Client: The target is a bacterial Pleckstrin homology domain-containing protein from Bacillaceae.

Target sequence: MLSDHSIGYIEVKREIDFYYQMQHIEMQFELQLNLGGITSARHQFDLEHVIDVSHKPFSFGGGILYLHTNQGVFPYNIQVDPTYFIHAFKSLKSKK

Starting minibinder sequence: SLRRLKRRARRLFEDVLREVAAGRTGPAVLRKLFRLISAMERVAKGRISEREYALFALNLARAFAGTNPRRFREIFEGFMRAIDAAQ

Predicted complex (target, then binder):
Amino acid sequence: MLSDHSIGYIEVKREIDFYYQMQHIEMQFELQLNLGGITSARHQFDLEHVIDVSHKPFSFGGGILYLHTNQGVFPYNIQVDPTYFIHAFKSLKSKK
Amino acid sequence: SLRRLKRRARRLFEDVLREVAAGRTGPAVLRKLFRLISAMERVAKGRISEREYALFALNLARAFAGTNPRRFREIFEGFMRAIDAAQ
Repeated sequence: MLSDHSIGYIEVKREIDFYYQMQHIEMQFELQLNLGGITSARHQFDLEHVIDVSHKPFSFGGGILYLHTNQGVFPYNIQVDPTYFIHAFKSLKSKK
Repeated sequence: SLRRLKRRARRLFEDVLREVAAGRTGPAVLRKLFRLISAMERVAKGRISEREYALFALNLARAFAGTNPRRFREIFEGFMRAIDAAQ
């Protein structure tokens, strides 16, 4: 889709199991990008309010994707290379 | 050495902590956070699992984003304790 791009991210929820041991449950979500902006499971940002998108890679792959917005910085734990998503963002920003 | 790596990570942590306490999260501060995370990765390599490290880094990034210096410190100190326990 020319106007829609996405990248997956995870959130980890801590839970205590029957044996009183800490368990980590991964929940999968997506960031969606279009001319309206960026939408996550928790936030919606108008495109003009997203100043930058950057990535701190881990040496073992994935990393943290950061949205720098007028409301602050929002980090996302990603498992794939975000290059196409970042380029798509910059492309959309240049059209506005 | 691990001792040297830990000292560097702590110096970078204190620098970022001052920015977080001041409520600053602009691009220059974000670059400082990236340097801290890289230093922590070097401390973690071969000592804790990649998943454990990723959780510490994400939680640290969230405390940074929320400009919460108390939580930021708690996460960093927790990371250092996990490293010490792995020895």

Consultant: None of these binders has been made or assayed, so every structure and binding outcome is a prediction.

Client: What does Ile75→Thr do in the binder's fourth helix?

Consultant: It leaves predicted binding about the same. Neither isoleucine nor threonine has a lasting contact with the target here, which probably explains the indifference. Elsewhere, binder Glu41 stops touching target Phe58, at no evident cost. The starting design remains the parent, the design on which the next candidate is built.

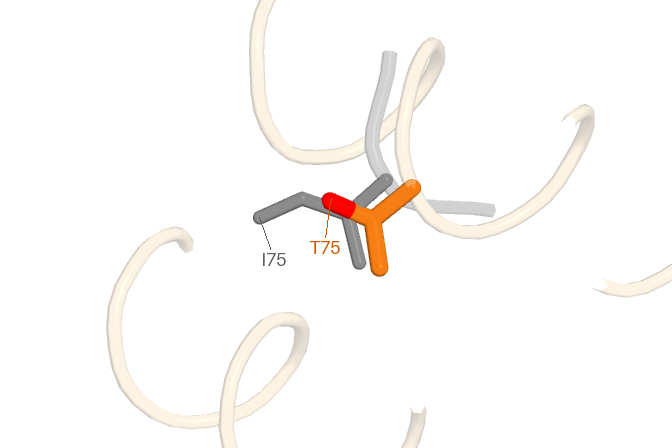
Ile75→Thr is shown with the old side chain gray and the new one orange; target residues, blue in close-ups, are too distant to appear here. Each close-up shows one of several predicted models, with close polar atoms joined by dashes; only those that persist from model to model count as bonds in the text.

Client: What about Glu41→Ser, in the second helix?

Consultant: That candidate is a far poorer predicted binder. The parent's glutamate lies against target Phe58 and Ser59, and hydrogen-bonds to both the backbone and the side chain of Ser59, a loop residue. With serine, the binder cannot be placed reliably on the target. Serine can form hydrogen bonds too, but it is probably too short to reach this loop. Glu41 stays.

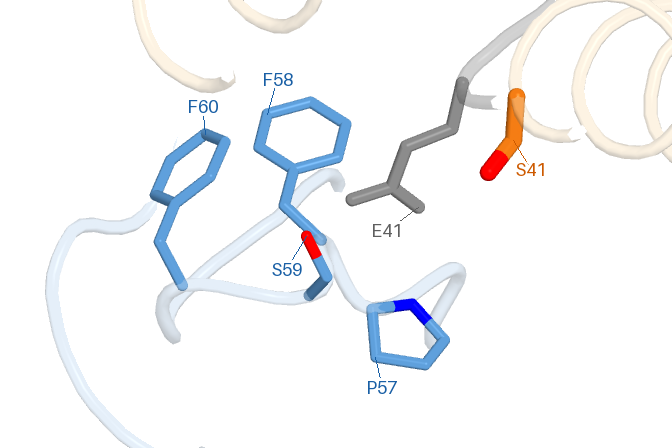
Glu41→Ser is shown with target Pro57, Phe58, Ser59 and Phe60.

Client: How does Ala61→Ile fare in the third helix?

Consultant: It underperforms in silico and is dropped. Binder Ala61 nestles against target Ile64, Tyr66 and Pro75, while the isoleucine candidate has no dependable bound arrangement. A hydrophobic patch can look like an invitation to add bulk, but this spot seems to have room for little more than a methyl group.

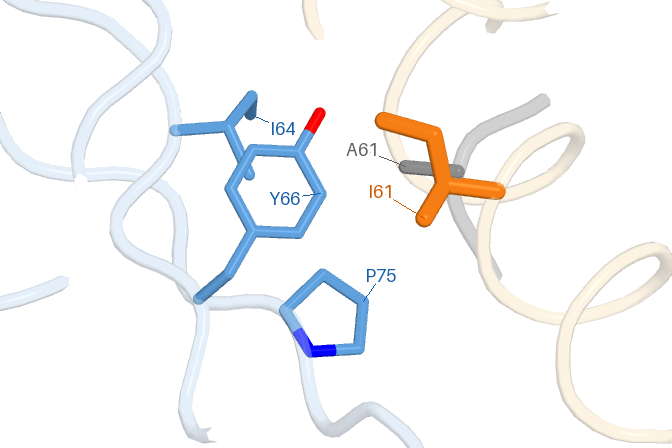
Ala61→Ile appears beside target Ile64, Tyr66 and Pro75.

Client: And Leu58→Val, about a turn earlier on that helix?

Consultant: This is a better predicted binder. The binder's leucine touches target Asn77; valine keeps that contact and adds target Ile64. The shorter, branched side chain may let the helix settle more snugly on the target's strands, so removing bulk need not mean losing contact. The Val58 candidate becomes the parent.

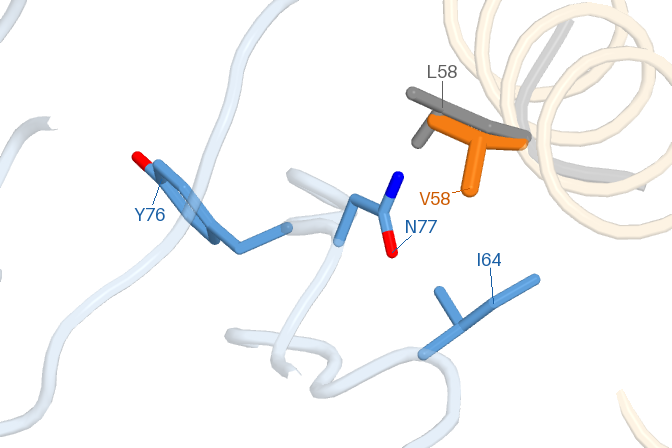
Leu58→Val is drawn with target Ile64, Tyr76 and Asn77.

Client: What comes of Tyr53→Phe, also in the third helix?

Consultant: It comes out about level with the parent in silico. Either ring rests against target Phe58 and Phe60, suggesting that in this parent the aromatic ring does the work and the hydroxyl adds little. The substitution is not carried forward.

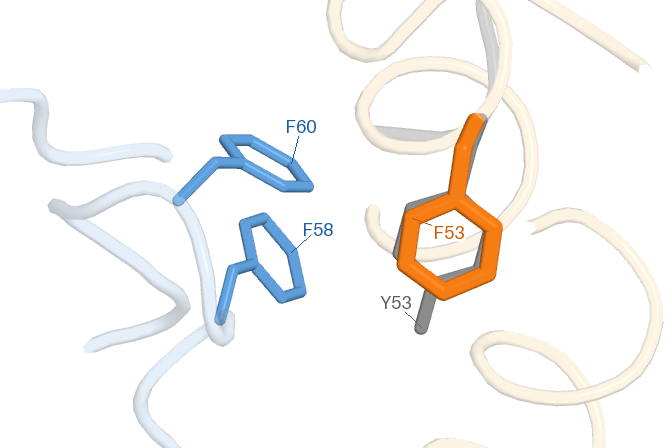
Tyr53→Phe is shown with target Phe58 and Phe60.

Client: What happens with Ile37→Arg, in the second helix?

Consultant: It underperforms badly in silico. Binder Ile37 leans on target Lys56, whereas the arginine candidate finds no convincing position on the target. Lysine offers a hydrocarbon stem for packing but ends in a positive charge, so a long, positive neighbor plausibly brings both crowding and repulsion. The parent is unchanged.

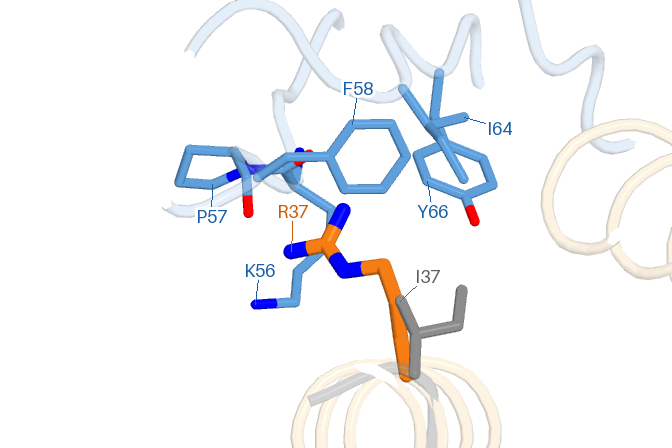
Ile37→Arg is overlaid on the parent's pose, with target Lys56, Pro57, Phe58, Ile64 and Tyr66.

Client: How about Glu41→Phe?

Consultant: The result is a much poorer predicted binder. Phenylalanine touches target Ser59 and Phe60, but its ring cannot replace the glutamate's hydrogen bonds to Ser59. The binder also shifts, and its Ala61 loses target Pro75. Nonpolar contact with this loop appears to be a poor trade for polar anchoring, and Glu41 is retained.

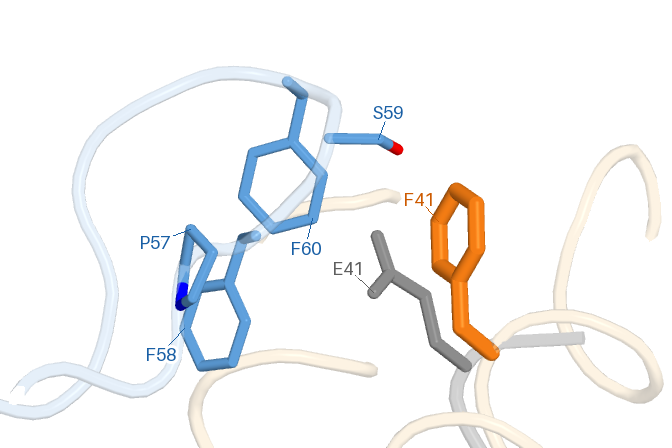
Glu41→Phe appears with target Pro57, Phe58, Ser59 and Phe60.

Client: What about Leu12→Arg + Ile37→Leu, in the first and second helices?

Consultant: Together they outperform the parent in silico. Binder position 12 makes no persistent contact with the target before or after. Leu37 rests on target Lys56 as isoleucine does, and binder Ala65 gains a contact with target Pro75. Leucine's different branching may ease the fit, and arginine may suit the binder's surface, but neither substitution appears alone, so the credit cannot be assigned. Both enter the new parent.

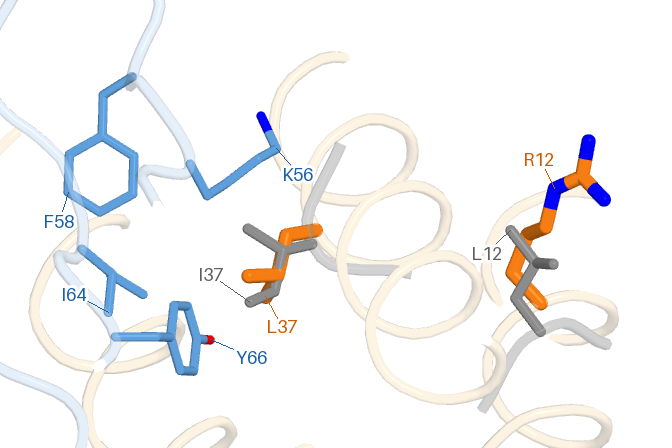
The close-up for Leu12→Arg + Ile37→Leu includes target Lys56, Phe58, Ile64 and Tyr66.

Client: What does Glu41→His give?

Consultant: A far poorer predicted binder. The parent's glutamate still hydrogen-bonds to target Ser59, but with histidine the binder's placement is uncertain. Although polar, histidine is shorter and lacks the negative carboxylate, so it probably cannot engage the serine's backbone and hydroxyl in the same way. The parent stands.

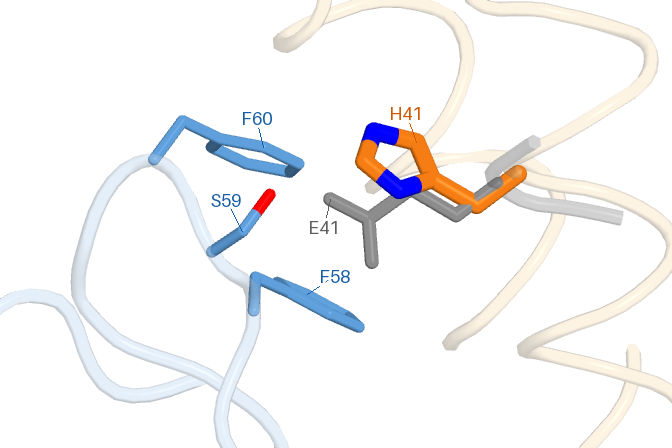
Glu41→His is drawn beside target Phe58, Ser59 and Phe60.

Client: And Leu55→Arg, in the third helix?

Consultant: This candidate outperforms the parent in silico and replaces it. Binder Leu55 touches target Val12 and His24, while arginine here keeps only His24, so the contacts do not explain the gain. One possibility is that a side chain with a nonpolar stem and a water-friendly tip suits this partly polar site.

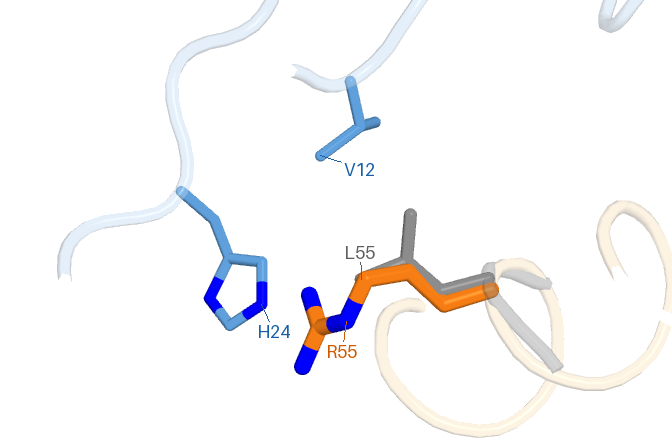
Leu55→Arg is shown with target Val12 and His24.

Client: Next door, what is the effect of Ala54→Lys?

Consultant: Predicted binding is essentially unchanged. Both alanine and lysine lie against target Phe58. Lysine's stem may supply the same packing while its charged end points toward solvent. The position tolerates the extra length without profiting from it, and the parent keeps Ala54.

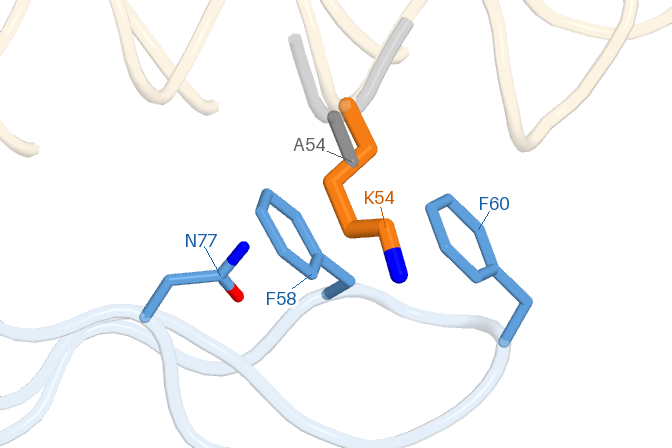
Ala54→Lys appears with target Phe58, Phe60 and Asn77.

Client: How does Ala65→Ile do, farther along the third helix?

Consultant: It underperforms by a wide margin in silico. The parent's alanine touches target Pro75, and isoleucine reaches target Tyr66 and Val73 as well. Other contacts appear too: binder Glu41 meets target Phe60, binder Arg51 presses against target Glu26, and binder Arg62 hydrogen-bonds to the backbone of target Pro75.

However, binder Leu30 loses target Tyr66 and His68, and binder Leu33 also loses Tyr66. The larger side chain seems to pry that part of the second helix away, at a cost the new contacts do not repay. Ala65 stays.

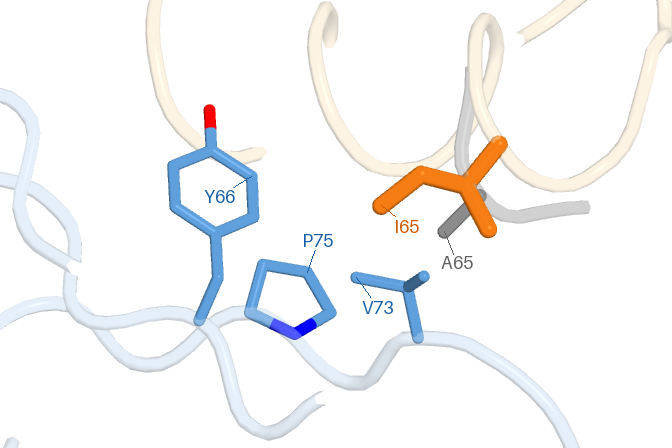
Ala65→Ile is drawn with target Tyr66, Val73 and Pro75.

Client: What does Tyr53→Phe do in the current parent?

Consultant: Here it makes a poorer predicted binder, so tyrosine is kept. Both rings again contact target Phe58 and Phe60, which leaves the loss unexplained. The parent now carries Arg12, Leu37 and Arg55, and a substitution that is neutral in one sequence need not be neutral in another.

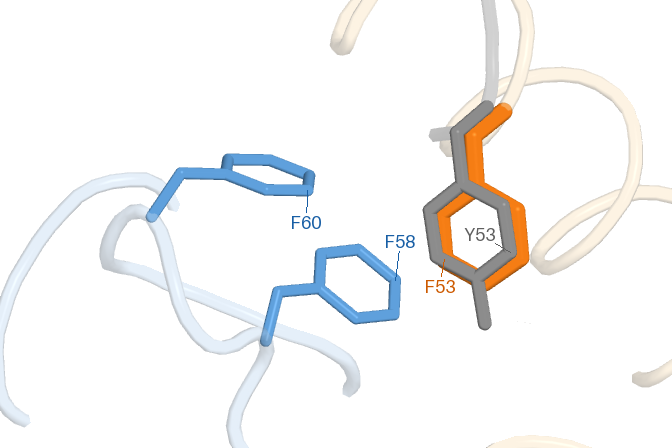
Tyr53→Phe appears beside target Phe58 and Phe60.

Client: What about Arg62→Trp, in the third helix?

Consultant: In silico, it underperforms the parent. The binder's arginine only grazes target Ile10, Glu11 and Pro75. Tryptophan sits more firmly on Pro75, but neighboring binder Ala61 loses target Ile64. The big ring may gain its own contact by disturbing the close fit beside it. Arg62 is retained.

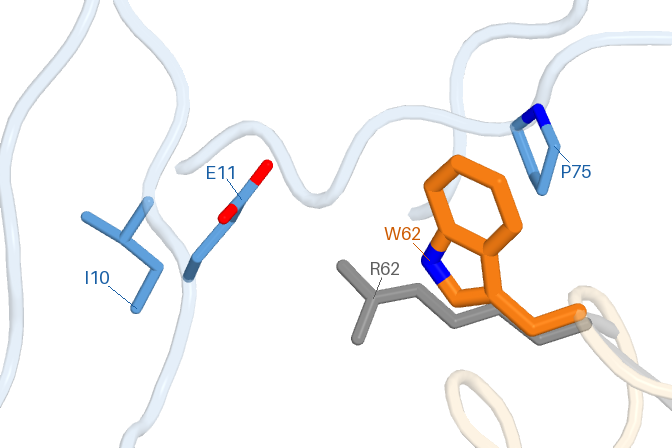
Arg62→Trp is shown with target Ile10, Glu11 and Pro75.

Client: And Ala61→Gln?

Consultant: That is a much poorer predicted binder, and it is set aside. Glutamine keeps alanine's contacts with target Tyr66 and Pro75 and adds a hydrogen bond to Tyr66, but gives up target Ile64. Binder Leu30 and Leu33 also come off Tyr66, and Leu30 off target His68. Together with the isoleucine result, this suggests that position 61 needs to stay small, whatever the polarity of the replacement.

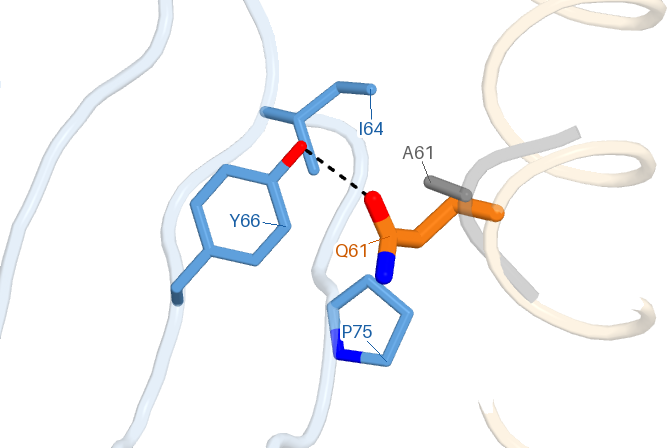
Ala61→Gln is drawn with target Ile64, Tyr66 and Pro75.

Client: How does Phe34→Ile fare in the second helix?

Consultant: It underperforms sharply in silico. The binder's phenylalanine spans target His55, Lys56 and Tyr66, whereas isoleucine reaches only Lys56. Binder Leu37 also loses Lys56, and binder Ala61 loses target Ile64 and Tyr66. The broad, flat ring seems to bridge neighboring strands and help seat both helices, which hydrophobicity alone does not achieve. Phe34 stays.

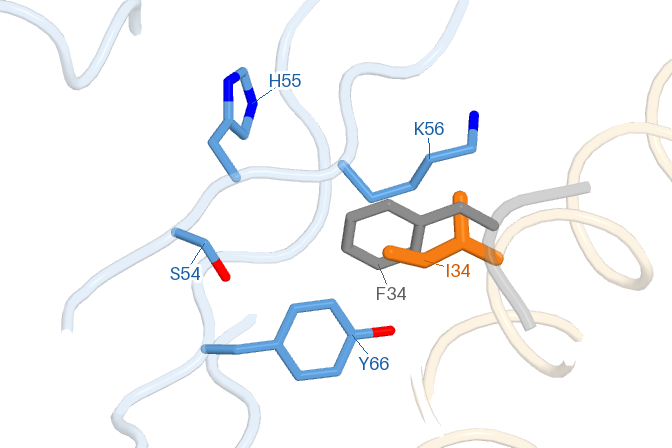
Phe34→Ile appears with target Ser54, His55, Lys56 and Tyr66.

Client: What happens with Glu41→Arg?

Consultant: The candidate is a far poorer predicted binder and is not kept. Where the parent's glutamate touches target Phe58 and hydrogen-bonds to target Ser59, arginine yields no trustworthy model of the complex. Its tip donates hydrogen bonds, while glutamate's accepts them. Since serine, phenylalanine and histidine also do badly, the loop probably needs a good acceptor at glutamate's reach.

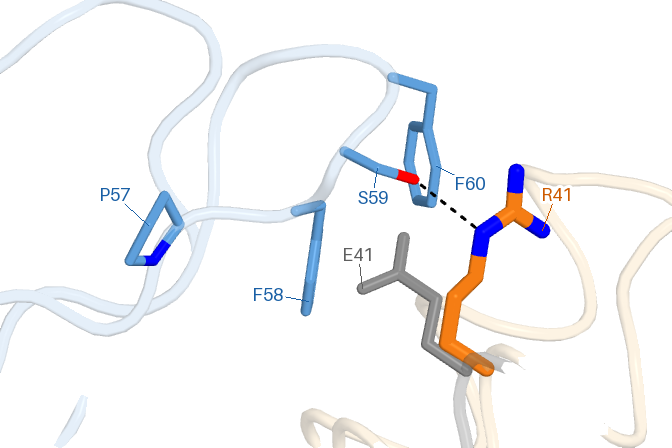
Glu41→Arg is shown with target Pro57, Phe58, Ser59 and Phe60.

Client: What comes of Leu33→His, in the second helix?

Consultant: A better predicted binder, which becomes the parent. The binder's leucine simply lies against target Tyr66; histidine preserves that packing and adds a hydrogen bond to it. Tyrosine has both a ring and a hydroxyl, and a compact polar ring plausibly complements both. Unlike glutamine at binder position 61, it makes this bond with no apparent loss of neighboring contacts.

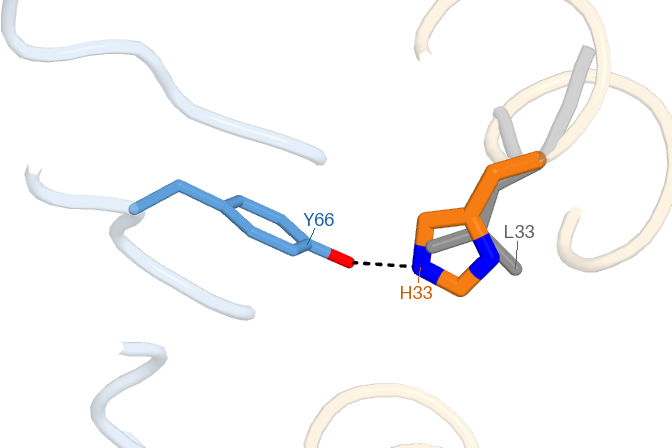
Leu33→His is drawn beside target Tyr66.

Client: Which design is best overall?

Consultant: The one carrying Leu12→Arg + Leu33→His + Ile37→Leu + Leu55→Arg + Leu58→Val. It is a far better predicted binder than the starting design, with a confidently modelled interface formed by its second and third helices.

Final sequence: SLRRLKRRARRRFEDVLREVAAGRTGPAVLRKHFRLLSAMERVAKGRISEREYARFAVNLARAFAGTNPRRFREIFEGFMRAIDAAQ

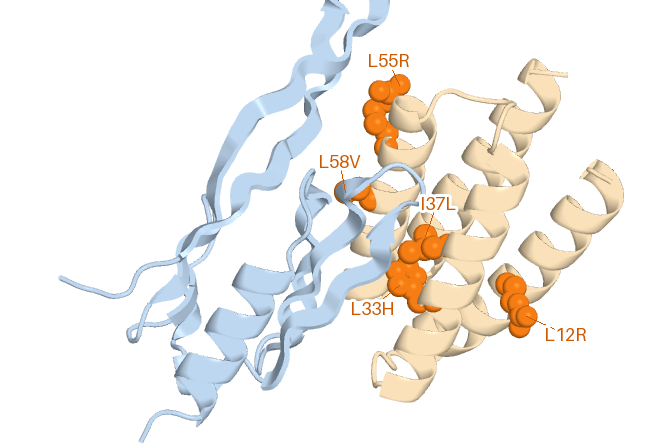
The whole final complex shows the target in pale blue and the binder in pale orange, with side chains that differ from the start as orange spheres.

Client: What does this target want from a binder?

Consultant: The predictions favor two helices lying close against its strands, with a polar anchor on the adjoining loop. On the binder's second helix, that means glutamate at 41 for target Ser59, an aromatic ring at 34 across target His55, Lys56 and Tyr66, and histidine at 33 to pack and hydrogen-bond with Tyr66. Binder position 37 suits an aliphatic side chain beside target Lys56.

On the third helix, they favor alanine at 61 and 65 near target Pro75, compact valine at 58 against target Ile64 and Asn77, tyrosine at 53 against target Phe58 and Phe60, and arginine at 55 by target His24. The modelled interface also has a hydrogen bond from binder Ser38 to target Lys56 and a salt bridge from binder Arg51 to target Glu26, though no candidate probes their importance.

The predictions argue against replacing binder Glu41, removing the ring at 34, putting arginine at 37, or adding bulk at 61, 62 or 65. Above all, they disfavor a new contact that comes at the price of the existing packing around target Ile64 and Tyr66.